Scientist: The surface the binder covers on this Saprospira grandis DUF7793 domain-containing protein is a largely hydrophobic helical face, bordered by loops and a few charged side chains.

The target sequence is MDCGHLSFIANSNIILLRIEANYYMEQADSLSVRKNLRILAAQKESPVYLLVDMRQIKGASAAGRKVFADKEEPLAEVCALWVKSPLSKLLGNFLLGINKPVFPAAVFKQKEKAIAWIQEQIKE

The starting minibinder, our first reference, is SDEEFEKLLKKLAKKYPKEAKLFKKIFKLLLKAGVDADDINLEQFVDVFEDAVKAGKEMLKEFVKRLGSYGKGMSKKDLKELLDLIDKYN

In silico complex, binder last:
Amino acid sequence: MDCGHLSFIANSNIILLRIEANYYMEQADSLSVRKNLRILAAQKESPVYLLVDMRQIKGASAAGRKVFADKEEPLAEVCALWVKSPLSKLLGNFLLGINKPVFPAAVFKQKEKAIAWIQEQIKE
Amino acid sequence: SDEEFEKLLKKLAKKYPKEAKLFKKIFKLLLKAGVDADDINLEQFVDVFEDAVKAGKEMLKEFVKRLGSYGKGMSKKDLKELLDLIDKYN
């Protein structure tokens, strides 16, 4: 995928998506991410538990953002968004309110807090 | 950069000419309020702003109110001016 890299976080079923620096996400990128997440999670017979490193993202088209909120083919079971700054966190939280996904999603500035939050959602 | 800002502003103004003027004013007021320009991802900011515009006047006002409280915050006068501009939109 040109938009980023997928990998498992060590000793977990959490998938890290590291979005490429200065990448602008189009709909096709978001659809490719959804497909590859399902393939990768299936290797561990796991639902998709997703941490998105978007600290260096350029942006995303309206169509790309809608894939995140798709009700018929959800992107993930749980998703944490990892952002660089307090302003990006405010913007991300506002975006989640407008384009609300069917799965739990939250925005974090700290990787460790995002991972802990995902693990808490998995236990429930 | 100034060049990136003007390019994004022109792109926004084609679809939302009134709202592009509002965006420019919001951006300047954030800088005045002490927001570091390097902390602003302009493309992401424009994307979220566009979604707020599409969602309607009340959502755009909520967006502006949240930005107005960010960091050191905008003055009451500056925030009122932004909200009054939004109230004039159709």
């Amino acid at each position: 995928m040109d938009c980023g890299h997928l990998s498992f976080i060590a000793n977990s079923n959490i998938i890290l998506l590291r979005i490429e620096a200065n990448y602008y996400m189009e709909q096709a990128d978001s659809l490719s991410v959804r497909k590859n997440l399902r393939i990768l999670a299936a290797q561990k017979e796991s639902p998709v538990y997703l941490l998105v490193d978007m600290r260096q993202i350029k942006g995303a088209s309206a169509a790309g953002r809608k894939v995140f909120a798709d009700k018929e083919e959800p992107l993930a079971e749980v998703c944490a968004l990892w952002v660089k700054s307090p302003l990006s966190k405010l913007l991300g939280n506002f975006l989640l309110g407008i384009n609300k996904p069917v799965f739990p999603a939250a925005v974090f500035k700290q990787k460790e807090k995002a991972i802990a939050w995902i693990q808490e959602q998995i236990k429930e | 950069s100034d060049e990136e800002f003007e390019k994004l502003l022109k792109k926004l103004a084609k679809k939302y000419p009134k709202e592009a003027k509002l965006f420019k004013k919001i951006f300047k007021l954030l800088l005045k309020a002490g927001v570091d320009a390097d902390d602003i991802n302009l493309e992401q900011f424009v994307d979220v702003f566009e979604d707020a515009v599409k969602a309607g006047k009340e959502m755009l006002k909520e967006f502006v109110k949240r930005l107005g409280s960010y960091g050191k915050g905008m003055s009451k006068k500056d925030l009122k001016e932004l909200l009054d501009l939004i109230d004039k939109y159709n």

How should I read the comparisons?

Colleague: Every structure and binding verdict here comes from prediction, not measurement.

Scientist: Binder A52, in helix 3, rests against target F94. Is A52L beneficial, detrimental or neutral?

Colleague: Neutral, by prediction, so the reference stays. The leucine touches target I98 instead, probably exchanging one hydrophobic contact for another.

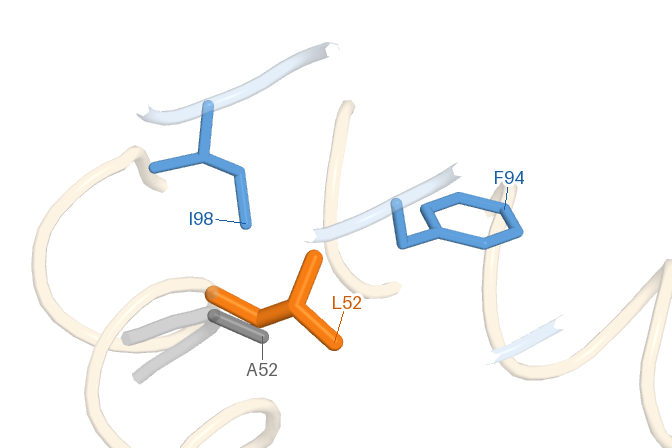
A52L beside target F94 and I98, with the old side chain gray, the new one orange and target residues blue. Each close-up shows one of several predicted models, with close polar atoms joined by dashes; the text counts only contacts that most of the models share.

Scientist: Binder D51, in helix 3, forms a salt bridge with target R65, touches I98 and hydrogen-bonds to N99. Does D51E leave the target bound more firmly?

Colleague: Yes, more firmly in the model, and this mutant becomes the reference. Glutamate gives up the I98 and N99 contacts but keeps the bridge and packs against target R65 and L95. Its extra methylene probably lets it combine charge pairing with nonpolar contact.

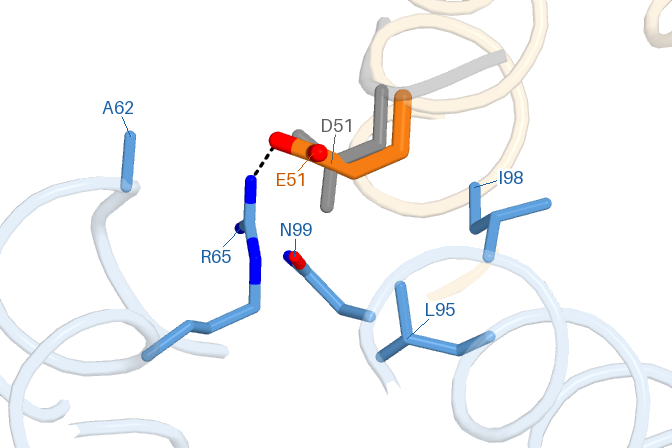
D51E with target R65, L95, I98 and N99.

Scientist: Binder Q44, also in helix 3, only grazes target M54, K58 and S88. Could Q44E give a tighter hold?

Colleague: Yes, a much tighter predicted hold, and we carry it forward. E44 hydrogen-bonds to target S88 and packs against S88 and L91. A carboxylate is a strong acceptor for a serine hydroxyl, which may anchor a previously loose side chain.

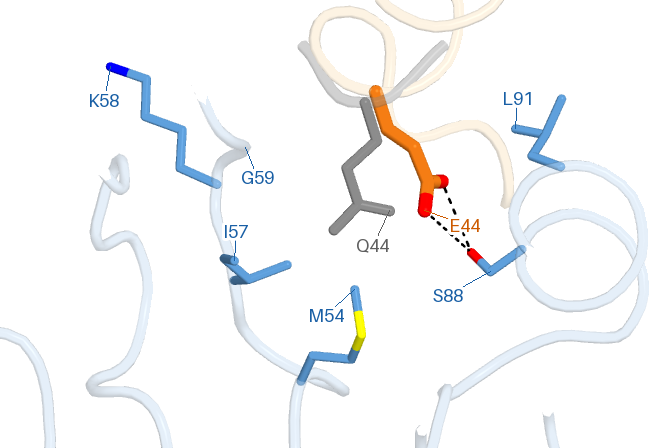
Q44E with target M54, K58, S88 and L91.

Scientist: Binder E51 contacts target R65 and L95, while binder R66, in helix 4, lies against target L90 and F94. If we swap in E51D and R66I, does the hold change?

Colleague: Yes, the binder is predicted to lose hold, so neither is kept. I66 touches the same partners. D51 keeps the bridge and bonds to target N99 but no longer packs on R65, and binder V48 loses target L95. This mutant cannot separate the two effects.

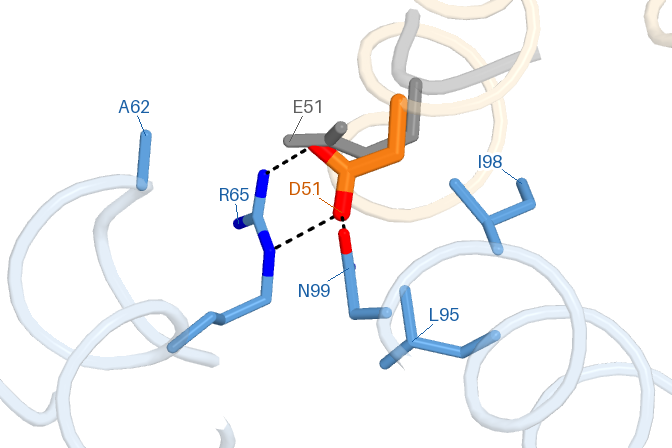
E51D with target R65, L95, I98 and N99.

Scientist: Binder E43, in helix 3, touches target Y24. Does E43L, together with R66Y at the contact with target L90 and F94, damage the interface?

Colleague: Yes, predicted binding suffers badly, and the reference stands. L43 touches target Y24 and K58, and Y66 still meets L90 and F94. The contacts don't explain the loss, and neither mutation can be blamed individually.

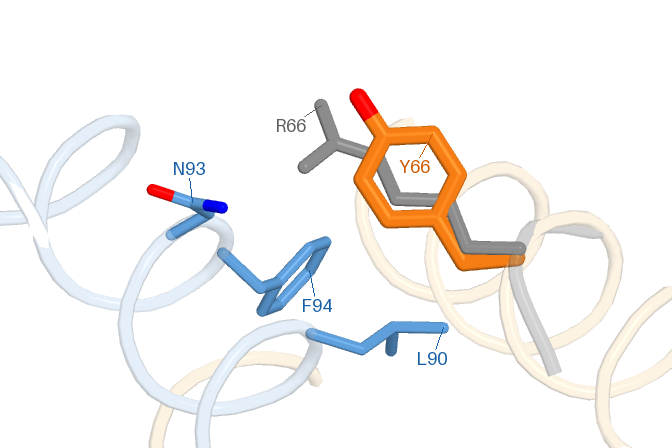
R66Y with target L90, N93 and F94.

Scientist: Would E51D alone, shortening the binder side chain against target R65 and L95, make it bind any differently?

Colleague: Yes, more weakly by prediction, so E51 stays. Aspartate keeps the bridge and L95 contact and regains target N99, but stops packing on R65. Binder K54 also ends up near R65, like charge beside like. Glutamate's reach seems worth more than the added hydrogen bond.

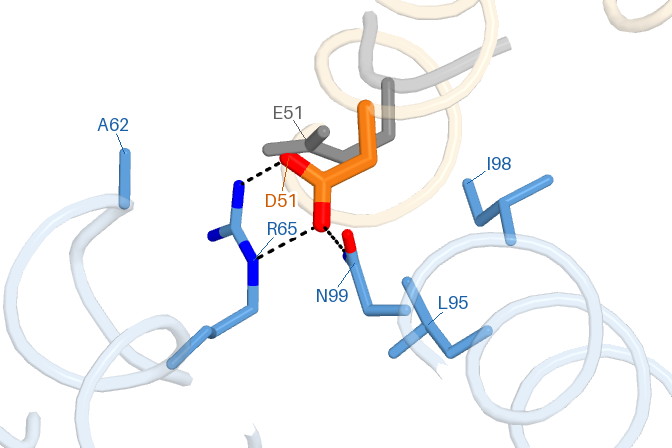
E51D with target R65, L95, I98 and N99.

Scientist: Binder I40 sits in a loop, against target L87. Which label fits I40S?

Colleague: Strongly detrimental, as computed, so it is dropped. Serine hydrogen-bonds to target K84 instead, and binder N41 switches from the backbone of target I57 to S88. Isoleucine probably both covers L87 and positions the loop, which a small polar residue does poorly.

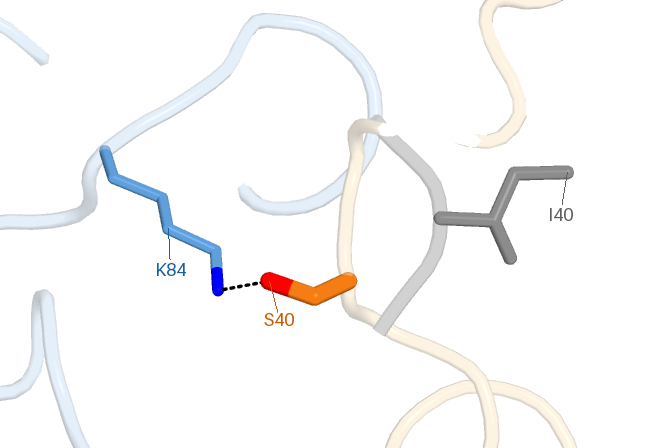
I40S with target K84, the old binder laid onto the new pose.

Scientist: Binder M59, in helix 4, leans on target F94. I'm curious whether M59F binds more firmly.

Colleague: No, about as firmly in the model, so we keep methionine. Phenylalanine touches target F94 and I98, and binder E62 also meets F94. Either hydrophobic side chain seems adequate, and extra contacts need not bring a gain.

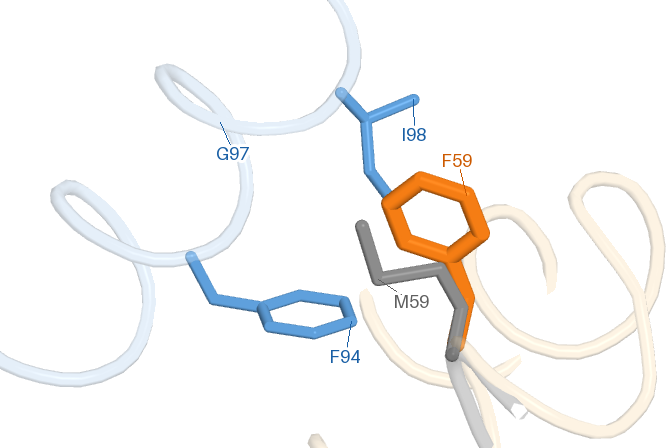
M59F with target F94, G97 and I98.

Scientist: Binder A52 touches target F94, and binder R66 spans L90 and F94. Could A52F with R66K tighten the hold?

Colleague: No, the predicted hold is far looser, and both are discarded. F52 reaches target F94 and I98, while K66 keeps only F94. Binder M59 loses F94 too, and E51 stops packing on target R65. The bulky ring may crowd its neighbors, or lysine may cover too little; either could contribute.

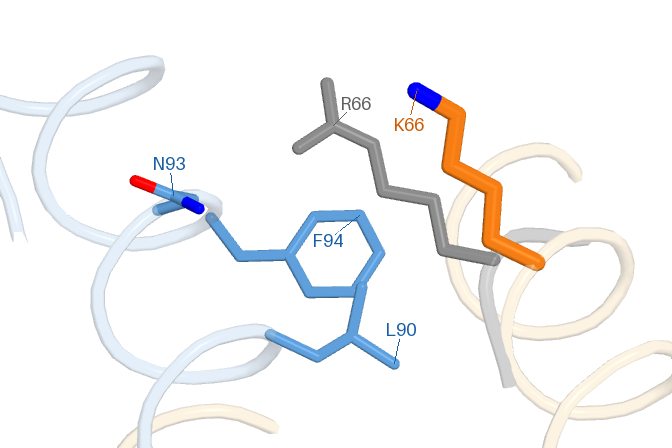
R66K with target L90, N93 and F94.

Scientist: Binder A37, in a loop, has no steady target contact, and binder D47, in helix 3, forms a salt bridge with target R65. With A37E and D47A swapped in, does it hold on differently?

Colleague: Yes, it is predicted to hold on better, and this becomes the reference. E37 makes no steady contact either, A47 only brushes R65, and binder E62 gains target F94. That bridge appears dispensable, perhaps because binder E51 already pairs with R65. But the contacts don't clearly explain the gain, and neither mutation gets sole credit.

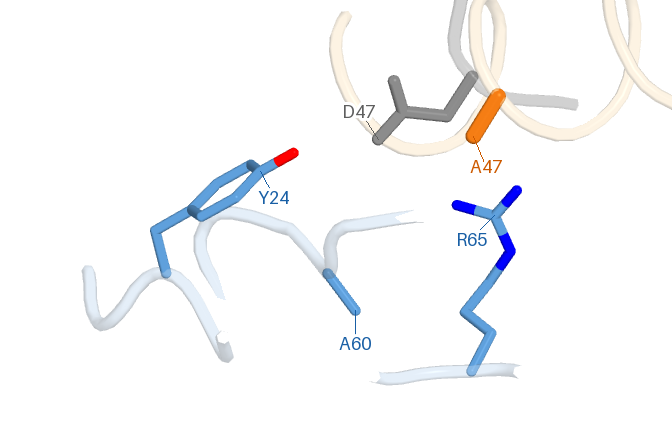
D47A with target Y24, A60 and R65.

Scientist: Binder R66 still lies across target L90 and F94. Does R66Y by itself damage the interface?

Colleague: Yes, predicted binding suffers, so arginine stays. Tyrosine keeps both partners, but binder E62 loses F94. Arginine's long, flexible chain may fit this edge better than a rigid ring, and it could help position E62.

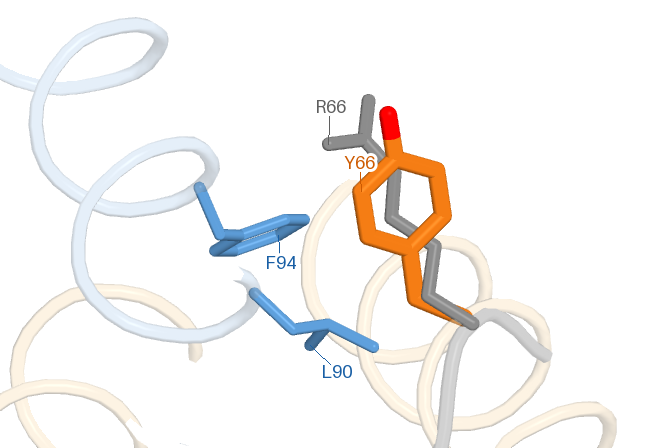
R66Y with target L90 and F94.

Scientist: Binder F45, in helix 3, presses on target L91. Would F45K bind any differently from the reference?

Colleague: Yes, far more weakly by prediction, and it is rejected. The model cannot place this mutant confidently, so its contacts are unknown. Putting a charge where a ring covers leucine plausibly disrupts the hydrophobic center, and perhaps the binder's own packing.

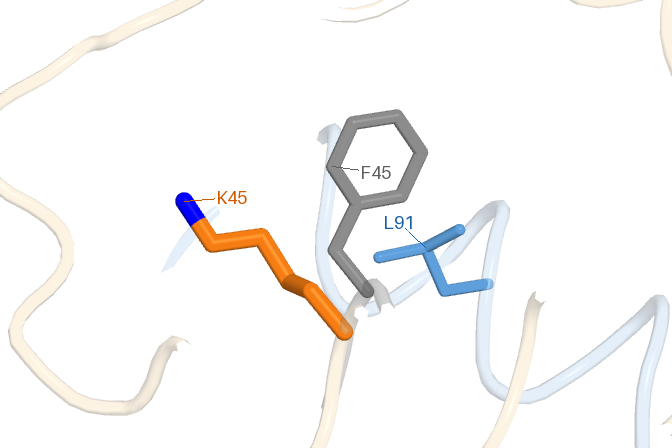
F45K with target L91, the mutant laid onto the earlier design's pose.

Scientist: Binder A47 skims target R65, and binder E62, in helix 4, touches target F94. How would you label A47K with E62L?

Colleague: Very detrimental in the prediction, so the reference is unchanged. L62 still touches F94. K47 puts a positive charge against target R65, binder E51 loses its salt bridge there, and binder E43 leaves target Y24. Repulsion is a plausible cause, though the lysine is not tested alone.

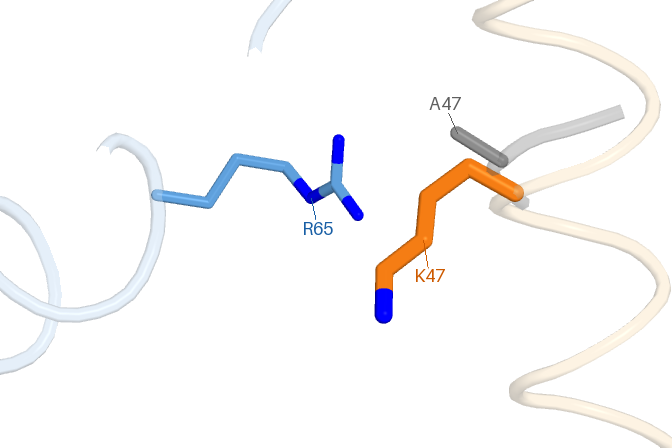
A47K with target R65.

Scientist: Binder E43 touches target Y24 and K58. Binder Y70, in a loop, covers target P86, L87 and L90 and hydrogen-bonds to the L87 backbone. Does E43N with Y70F bind more firmly?

Colleague: No, just as firmly, as modelled, and neither is adopted. F70 keeps the packing without the hydrogen bond. N43 bonds to the backbone of target K58, while binder N41 loses its bond there. The ring at 70 may matter more than its hydroxyl, though the mutations could offset each other.

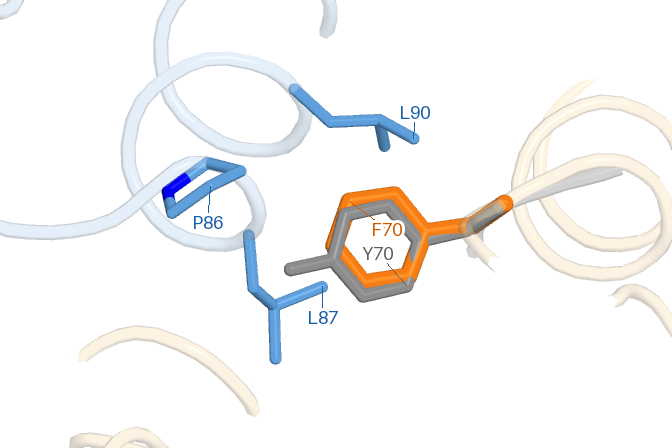
Y70F with target P86, L87 and L90.

Scientist: Binder D39, in a loop, hydrogen-bonds through its backbone to target S85. Could D39T give a tighter hold?

Colleague: No, the computed hold stays similar, so D39 remains. Threonine makes only a glancing contact with S85, which suggests that the bond contributes little.

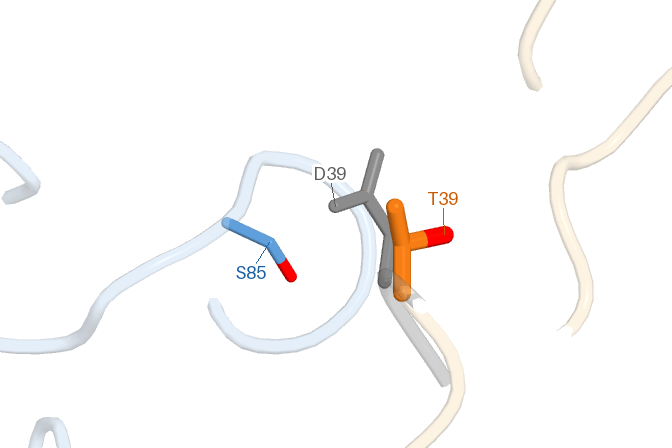
D39T with target S85.

Scientist: What if we swap in D39E at that contact with target S85, plus E4K in binder helix 1, where E4 has no steady target contact?

Colleague: The predicted hold is much as before, and so the reference remains. K4 has no steady contact either, E39 hardly meets S85, and binder E43 loses target Y24. These contacts look peripheral.

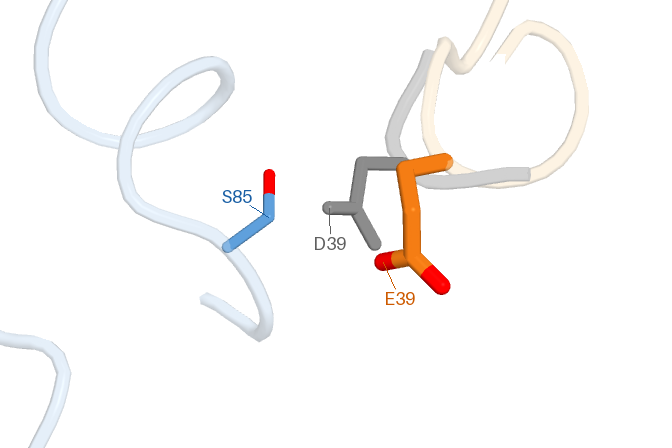
D39E with target S85.

Scientist: Binder E62 rests on target F94. Does E62D damage the interface?

Colleague: No, binding is expected to hold, though without a gain, so E62 stays. The shorter aspartate scarcely reaches F94, probably affordable because several other binder residues cover that ring.

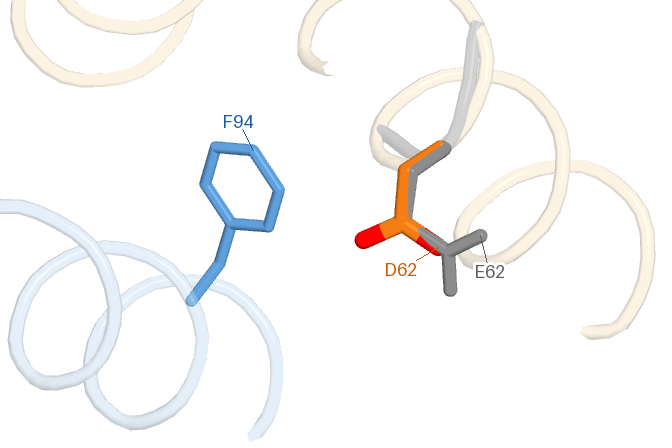
E62D with target F94.

Scientist: Binder E43 lies against target Y24 and K58. Would E43D bind any differently?

Colleague: No, essentially no differently in the model, and it isn't carried forward. Aspartate keeps both contacts and adds a salt bridge with K58. If that pairing is exposed, water may compete away most of its benefit.

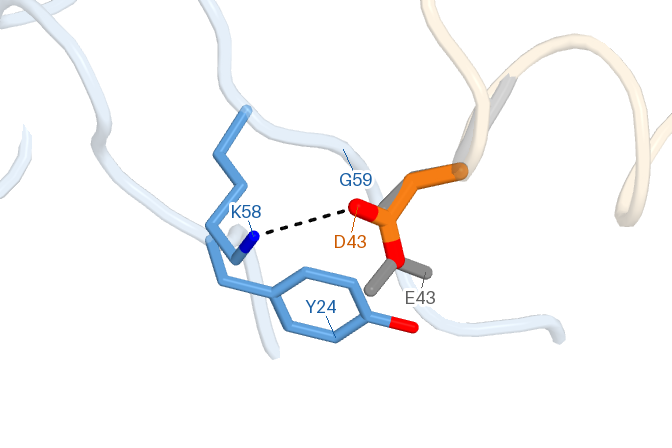
E43D with target Y24, K58 and G59.

Scientist: Which design comes out best overall?

Colleague: The one carrying A37E, Q44E, D47A and D51E. It is predicted to bind far better than the start, with a confidently modelled interface.

Its sequence is SDEEFEKLLKKLAKKYPKEAKLFKKIFKLLLKAGVDEDDINLEEFVAVFEEAVKAGKEMLKEFVKRLGSYGKGMSKKDLKELLDLIDKYN

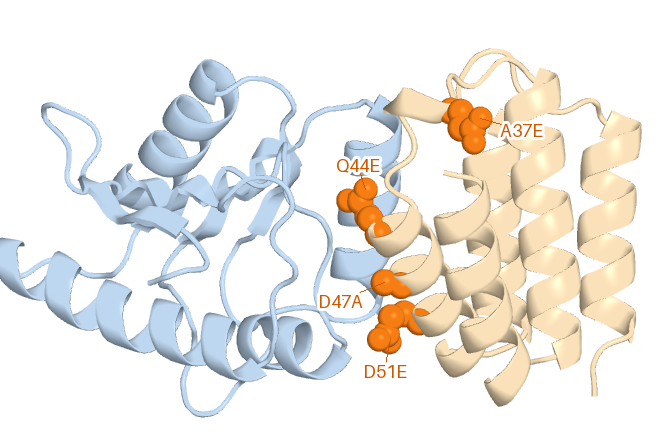
The final complex, target pale blue and binder pale orange, with side chains that differ from the start as orange spheres.

Scientist: So what does this target want from a binder?

Colleague: The predictions favor hydrophobic cover over target L87, L90, L91, F94, L95 and I98. Binder I40 and F45 appear essential to it, and V48, A52, M59, F63 and the ring at 70 fill it out, although V48 and F63 are untested. They also favor glutamate at binder 44 to bond with target S88, glutamate over aspartate at 51 to reach target R65, and arginine at 66 across target L90 and F94. Alanine suffices at 47, at least alongside E37.

Binder positions 39, 43 and 62 tolerate modest polar substitutions, and leucine at 52 or phenylalanine at 59 adds no predicted benefit. The things to avoid are serine at 40, lysine at 45, tyrosine at 66 and, less certainly, a positive charge beside target R65.